Side-chain recognition between a nanobody and a cytoplasmic protein from Enterococcus

A lysine on a helix of the target stood out at this site, since it met the starting nanobody in two ways, through a salt bridge with an aspartate and by packing against a tyrosine. Most of the remaining site lay on strands that mixed valines and isoleucines with glutamates. The target was a cytoplasmic protein from Enterococcus, or possibly one domain of it. All structures and effects on binding in this ranked series of variants were computed, and none was measured.

Target sequence: MSIQECQQVIVSVEGKGDTKQHAFASALGDIQKKMMQESEVILRIEPVEVEVVKAVEKTYKERFLFFFFPRKRTSFHVVLEVTVNVTTLQANDVVFTQERTSDPDGVPIPVISKKIRT

Starting nanobody: QVQLQESGGGLVQPGGSLRLSCAASGFDFEDYPMYWVRQAPEKGLEWVSTISSYRGRTYYKDSVKGRFTVSRDNAKNTLYLQMNSLKPEDAAQYYCAKDFVMINNRPVYNFSRGQGTQVTVSS

Backbone model:
């Protein structure tokens, strides 16, 4: 019996970086953050389509109090809309055997299982 | 801070129509996909529709396809849901949402929503 489920979701993610590559990598890493959830077991997160909604390059100068040494700093910001295929395990469909460990040697002691249905 | 305000709900007979609105503020509305979700009494949240930020692509739950139309007006920061041919199973509290992700019929990320607007369908 397969306990895998697949579904497609659309997520919005953002990223910043000192290079274009770092900004995109940061945004794509945000996908995993949005998918991590205590109640779900994720087998696979598979981005299948990426749409760039916003891409901004910001340039600014730094100055120091005792010296006037302008430096150019560049920052990249992206907003992405990503279509993701997510594969999960349906852990709540799995029947668990109840065990109790009160033995001084740590050996499990079987307990009477409650009624379990699929 | 993200603020969402739904309106336009009400009581309608089966086969009737309603148009929901959602006023958005506190973020650059045009840059984000927006979602309609609903919750019937004693049931979990259910995804209804998505409209993308760019190009306005629309997505619908199968049971509402052909009956519901999502749209947005970025100049007014407003999201809409036109609901036609309403059925008793469509009765729910309707929410517009930002940052919505649902896996296995459960939201998996904290999303922003408003107070909702009630849609009631009675025979």
């Amino acid at each position: 019996m397969s306990i895998q489920e697949c579904q497609q979701v659309i997520v919005s993610v953002e990223g910043k970086g000192d290079t274009k590559q770092h900004a995109f990598a940061s945004a794509l890493g945000d996908i995993q953050k949005k998918m991590m959830q205590e109640s779900e077991v994720i087998l696979r997160i598979e981005p299948v389509e990426v749409e760039v909604v916003k891409a901004v390059e910001k340039t600014y100068k730094e100055r120091f109090l005792f010296f006037f040494f302008p430096r150019k700093r560049t920052s990249f910001h992206v907003v992405l809309e990503v279509t993701v295929n997510v594969t999960t395990l349906q852990a709540n469909d799995v029947v668990f055997t109840q065990e109790r460990t009160s033995d001084p040697d740590g050996v499990p002691i079987p307990v009477i299982s409650k009624k379990i249905r699929t | 801070q993200v603020q969402l305000q739904e309106s336009g709900g009400g009581l309608v007979q089966p086969g009737g129509s309603l148009r929901l609105s959602c006023a958005a503020s506190g973020f650059d509305f045009e840059d984000y996909p927006m979602y309609w979700v609903r919750q019937a009494p004693e049931k979990g949240l259910e995804w209804v529709s998505t409209i993308s930020s760019y190009r306005g692509r629309t997505y619908y739950k199968d049971s509402v396809k052909g009956r519901f139309t999502v749209s947005r007006d970025n100049a007014k920061n407003t999201l809409y849901l036109q609901m036609n041919s309403l059925k008793p199973e469509d009765a729910a509290q309707y929410y517009c949402a930002k940052d919505f992700v649902m896996i296995n019929n459960r939201p998996v990320y904290n999303f922003s929503r408003g107070q909702g607007t009630q849609v009631t369908v009675s025979s």

Numbering runs sequentially along each chain, without an antibody scheme. The lysine was target K34, and its partners were D99 and Y109 of the binder's CDR3. In CDR1, D28 and D31 paired with target K54, while CDR2 lay against target I10, E51, V53 and E81. Each step was compared with its parent, the best design up to that point.

Once Y109->F was introduced, the predicted interaction weakened. The binder's tyrosine had rested against target K34. The variant could not be placed reliably, so the contacts did not explain the cost of removing the hydroxyl. Tyrosine was retained.

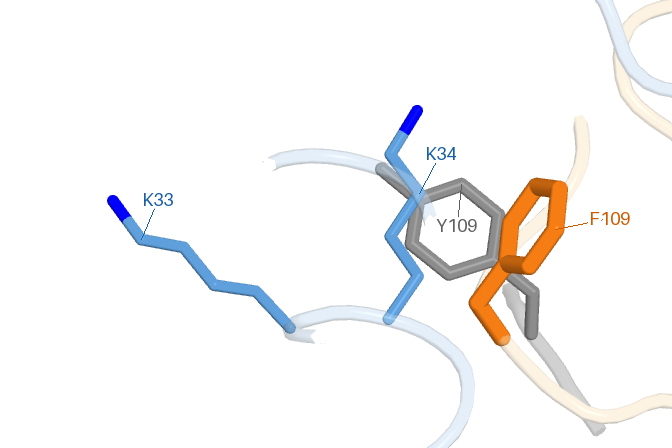
Y109->F is shown with the old side chain in gray, the new one in orange, and target K33 and K34 in blue. These views use one predicted model apiece and draw its polar contacts as dashes; the text follows the consensus of the predictions, so the two can differ.

For the N104->P + N110->D variant, binding was expected to be far weaker than the parent's, and both substitutions were dropped. In CDR3, N104 had hydrogen-bonded to target E40, T88 and Q90, and through its backbone to Q7, whereas N110 had no regular partner. Proline lacks both a polar side chain and a backbone NH, which may have mattered, but the variant's pose was uncertain and the two effects could not be separated.

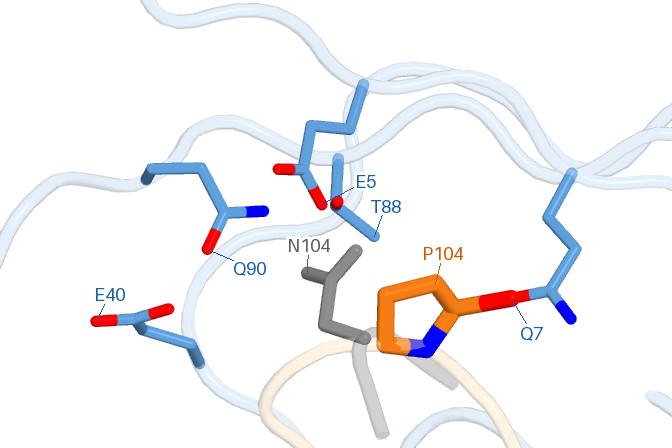
N104->P is shown with target E5, Q7, E40, T88 and Q90.

Y109->G left the binder about as potent in predicted binding, and the parent stood. Glycine only grazed target K34 and M36, and binder V101 lost its packing against target V11. The ring thus appeared dispensable here, although it was unclear why glycine fared better than phenylalanine.

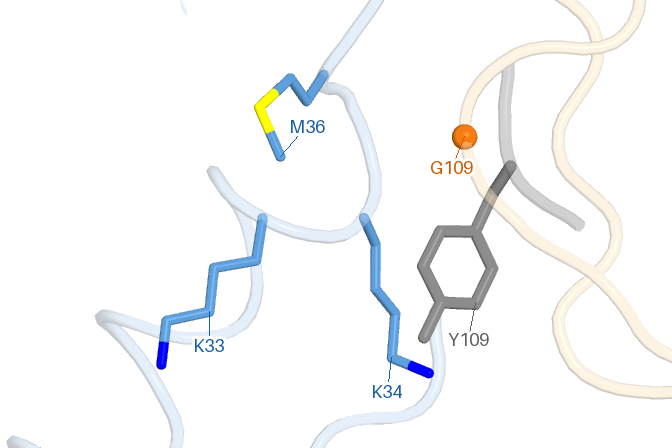
Y109->G is shown with target K33, K34 and M36.

With N104->H, the modelled association seemed to deteriorate, so asparagine stayed. No dependable pose emerged. Histidine can form hydrogen bonds, but its larger ring may have been a poor match for the spacing of target E40, T88 and Q90.

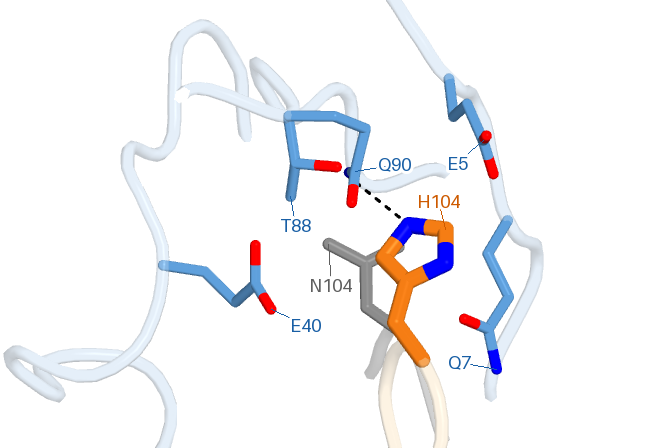
N104->H is shown with target E5, Q7, E40, T88 and Q90.

The computed effect of Y59->R + Y109->L on binding was unfavorable, and neither was kept. Y59 in CDR2 had packed against target I10, and Y109 against K34. A charged arginine might suit the nonpolar I10 poorly, but the new contacts were uncertain and either substitution could have been responsible.

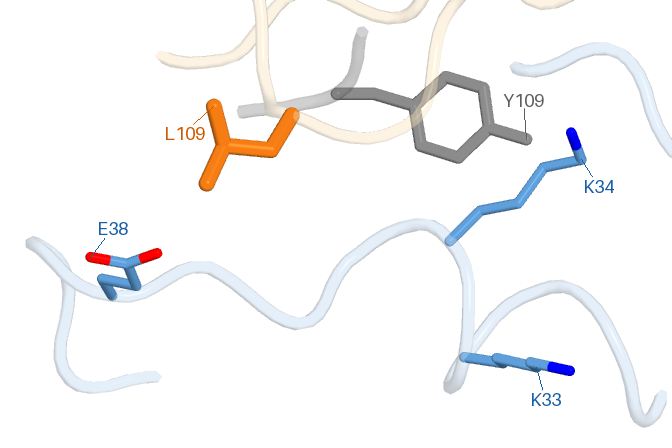
Y109->L is shown with target K33, K34 and E38.

Once R55->S + D99->E was introduced, the predicted interaction weakened sharply, and the pair was discarded. R55 in CDR2 had made no consistent contact, while D99 had formed the salt bridge to target K34. Glutamate keeps the charge but adds a methylene, possibly spoiling that geometry. Without a trustworthy pose or separate variants, this remained conjecture.

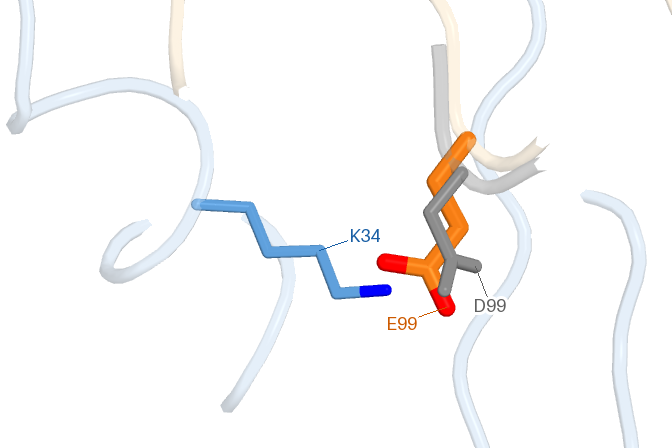
D99->E is shown with target K34.

S53->A rendered the binder more potent in predicted binding and gave a new parent. Like serine, alanine at this CDR2 position packed against target V53 and bonded through its backbone to E81. The unchanged contacts offered no explanation, though a methyl group may sit more comfortably beside valine than a hydroxyl that must shed water.

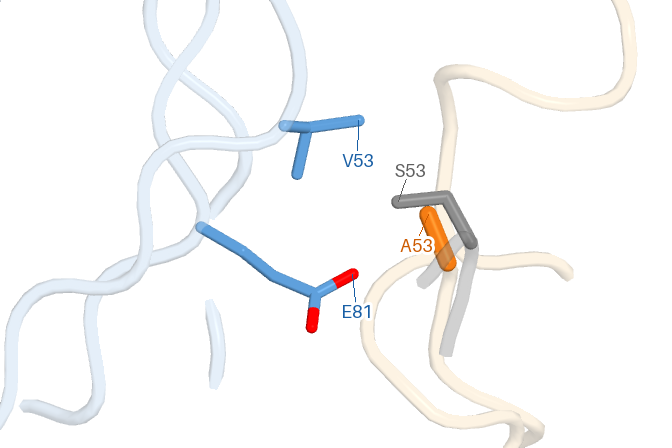
S53->A is shown with target V53 and E81.

With P33->S, the modelled association seemed to worsen, and proline was retained. This CDR1 position exchanged packing against target S12 for a hydrogen bond to E81, and binder V101 gained contact with target V9. The new bond perhaps failed to repay the loss of proline's nonpolar surface or rigidity.

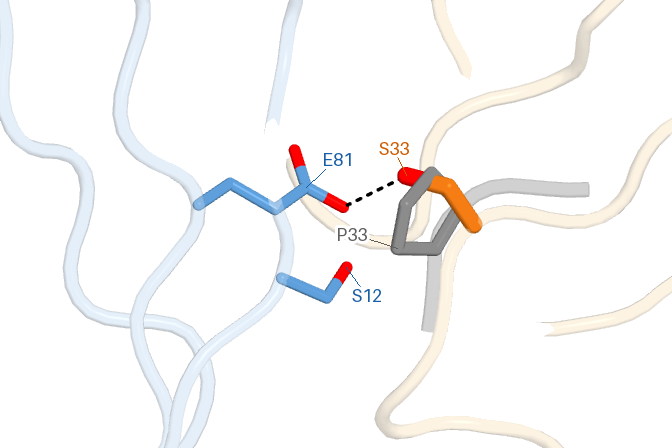
P33->S is shown with target S12 and E81.

The computed effect of Y109->G, now made in the parent carrying A53, was essentially null, and it was not adopted. Packing against target K34 again gave way to glancing contact with K34 and M36, and binder N104 lost its hydrogen bond to target Q90. Neither contact appeared essential.

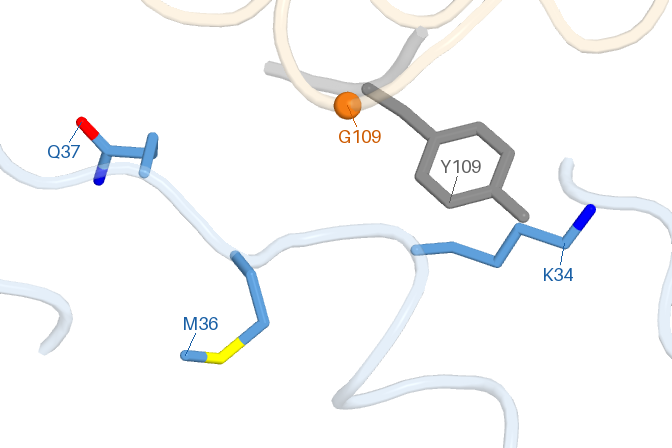
Y109->G is shown with target K34, M36 and Q37.

For the D31->F + A53->R variant, binding was expected to be weaker, so the parent stood. Binder R53 kept alanine's contacts and added a salt bridge to target E51, while F31 packed against target V53 in place of aspartate's bridge to K54. Binder Y32 and N104 also gained packing, against target S12 and E40 respectively. The lost charge pair or the bulk of arginine may have outweighed these additions.

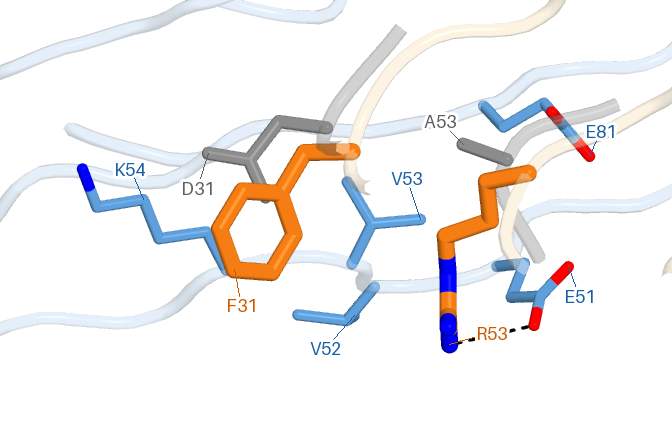
D31->F + A53->R is shown with target E51, V52, V53, K54 and E81.

Once I103->T + Y109->P was introduced into CDR3, the predicted interaction weakened, and the pair was set aside. I103 had packed against target Q7 and V86, but threonine only brushed Q7, and proline gave up the contact with K34. The pose shifted, bringing binder F100 against target V11 and M35 while breaking hydrogen bonds from the M102 backbone to target Q7 and from N104 to target E40 and T88. Either reduced nonpolar bulk or a constrained backbone could have unseated the loop.

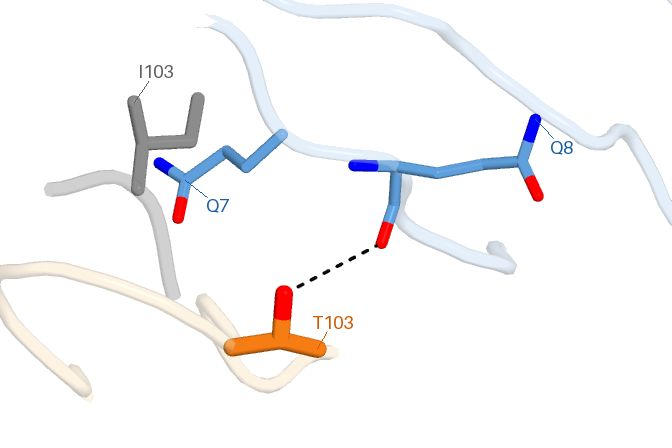
I103->T is shown with target Q7 and Q8, the old binder being laid onto the new pose.

For the P33->M variant, binding was expected to be stronger, and it became the parent. Where proline had rested against target S12, methionine reached I10, V11 and E81 and made a backbone hydrogen bond to S12. Binder Y54 gained a hydrogen bond to target E51, while N104 lost one to target Q90. Since serine had also freed the backbone NH and fared worse, the longer nonpolar side chain was the likelier source of the benefit.

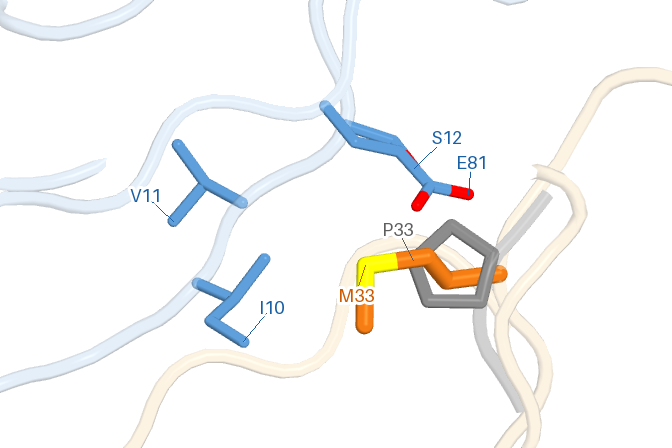
P33->M is shown with target I10, V11, S12 and E81.

Y32->F + V108->F rendered the binder more potent in predicted binding, and both were carried forward. In CDR1, position 32 traded a hydrogen bond to target E14 for packing against V79. In CDR3, position 108 left target Q37 to pack against M35 and form a hydrogen bond between its own backbone and that of M36. Binder I103 also reached target V9, and Y109 gained packing against target V11 and a hydrogen bond to the I31 backbone. Fuller coverage of nonpolar surface probably helped, though neither substitution was tested alone.

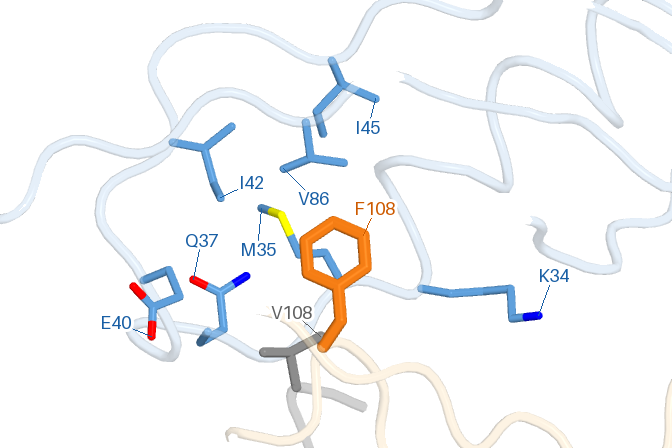
V108->F is shown with target K34, M35, Q37, E40, I42, I45 and V86.

With N104->L, the modelled association seemed to deteriorate, and asparagine stayed. Leucine kept the backbone bond to target Q7 and packed against E5, and binder M102 gained a backbone bond to Q7. However, the side-chain hydrogen bonds to target Q7, E40 and T88 disappeared. Taken with the histidine step, this suggested a preference for a compact polar amide.

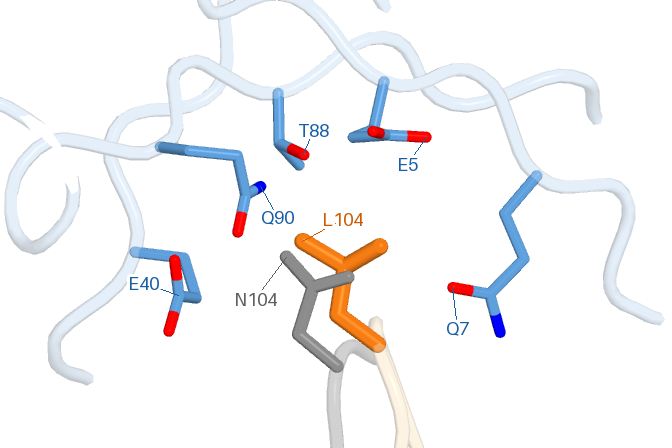
N104->L is shown with target E5, Q7, E40, T88 and Q90.

The computed effect of P107->Q + N110->F on binding was strongly unfavorable, and neither was kept. In the parent's CDR3, P107 had skimmed target M36 and N110 had packed against it, but neither replacement found a steady partner. The binder shifted, so that F32 gained packing against target E14 and M33 against V11 and S12, while V101 lost target V9 and V11 and I103 lost Q7. The original residues may have helped to shape the loop.

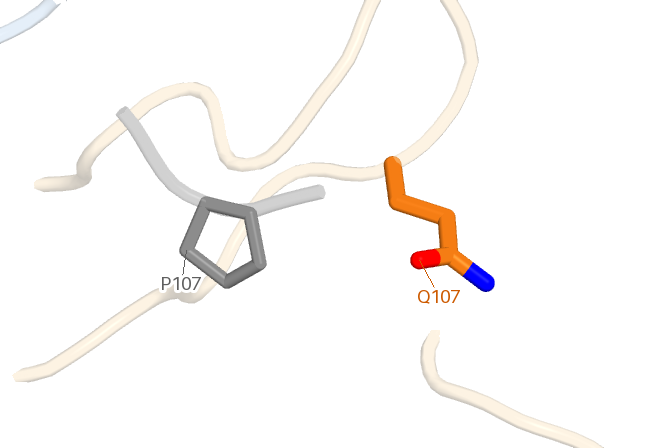
P107->Q is shown with the old binder laid onto the new pose and no target residue near enough to draw.

Once M33->I + S52->R was introduced, the predicted interaction persisted about unaltered, and the parent stood. Isoleucine kept the packing against target I10 and E81 and the backbone bond to S12, and also touched V11. In CDR2, serine had scarcely reached target E81, whereas arginine formed a salt bridge with it and packed against it and I10. Binder F108 gained contact with target V86, but binder K98 came close to target K34, and repulsion between these lysines may have offset the gains.

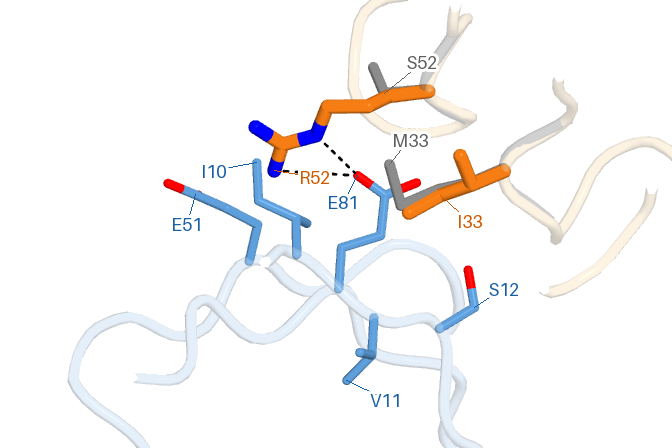
M33->I + S52->R is shown with target I10, V11, S12, E51 and E81.

The best design overall carried Y32->F + P33->M + S53->A + V108->F. Its predicted binding ranked far above that of the start, and its interface was modelled with confidence.

Final nanobody: QVQLQESGGGLVQPGGSLRLSCAASGFDFEDFMMYWVRQAPEKGLEWVSTISAYRGRTYYKDSVKGRFTVSRDNAKNTLYLQMNSLKPEDAAQYYCAKDFVMINNRPFYNFSRGQGTQVTVSS

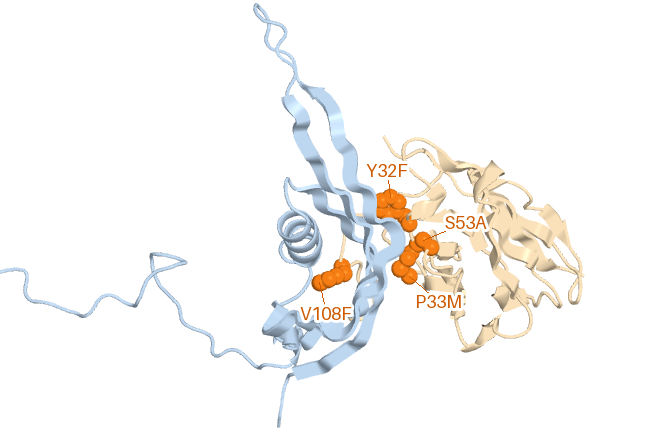
The whole final complex is shown with the target in pale blue, the binder in pale orange and the side chains that differ from the start as orange spheres.

The predictions favored a binder that covered the target's nonpolar surface while keeping its polar anchors. Along the strands, this meant a sizeable nonpolar residue such as methionine at binder position 33, alanine at 53, and V101 and I103 against target V9, V11 and V86. Phenylalanines at 32 and 108, facing target V79 and M35, were favored as a pair. The best-supported polar anchor was binder N104, bonded to target Q7, E40 and T88. Binder D28 and D31 paired with target K54 and D99 with K34, although no step isolated their contributions.

The predictions disfavored histidine or leucine at binder position 104, serine at 33 and phenylalanine at 109, even though glycine at 109 was tolerated in the earlier parents. Every paired change that added or removed a CDR3 proline, or replaced a bridging aspartate, also ranked lower. A new hydrogen bond or salt bridge to the target's glutamates was no guarantee of better predicted binding.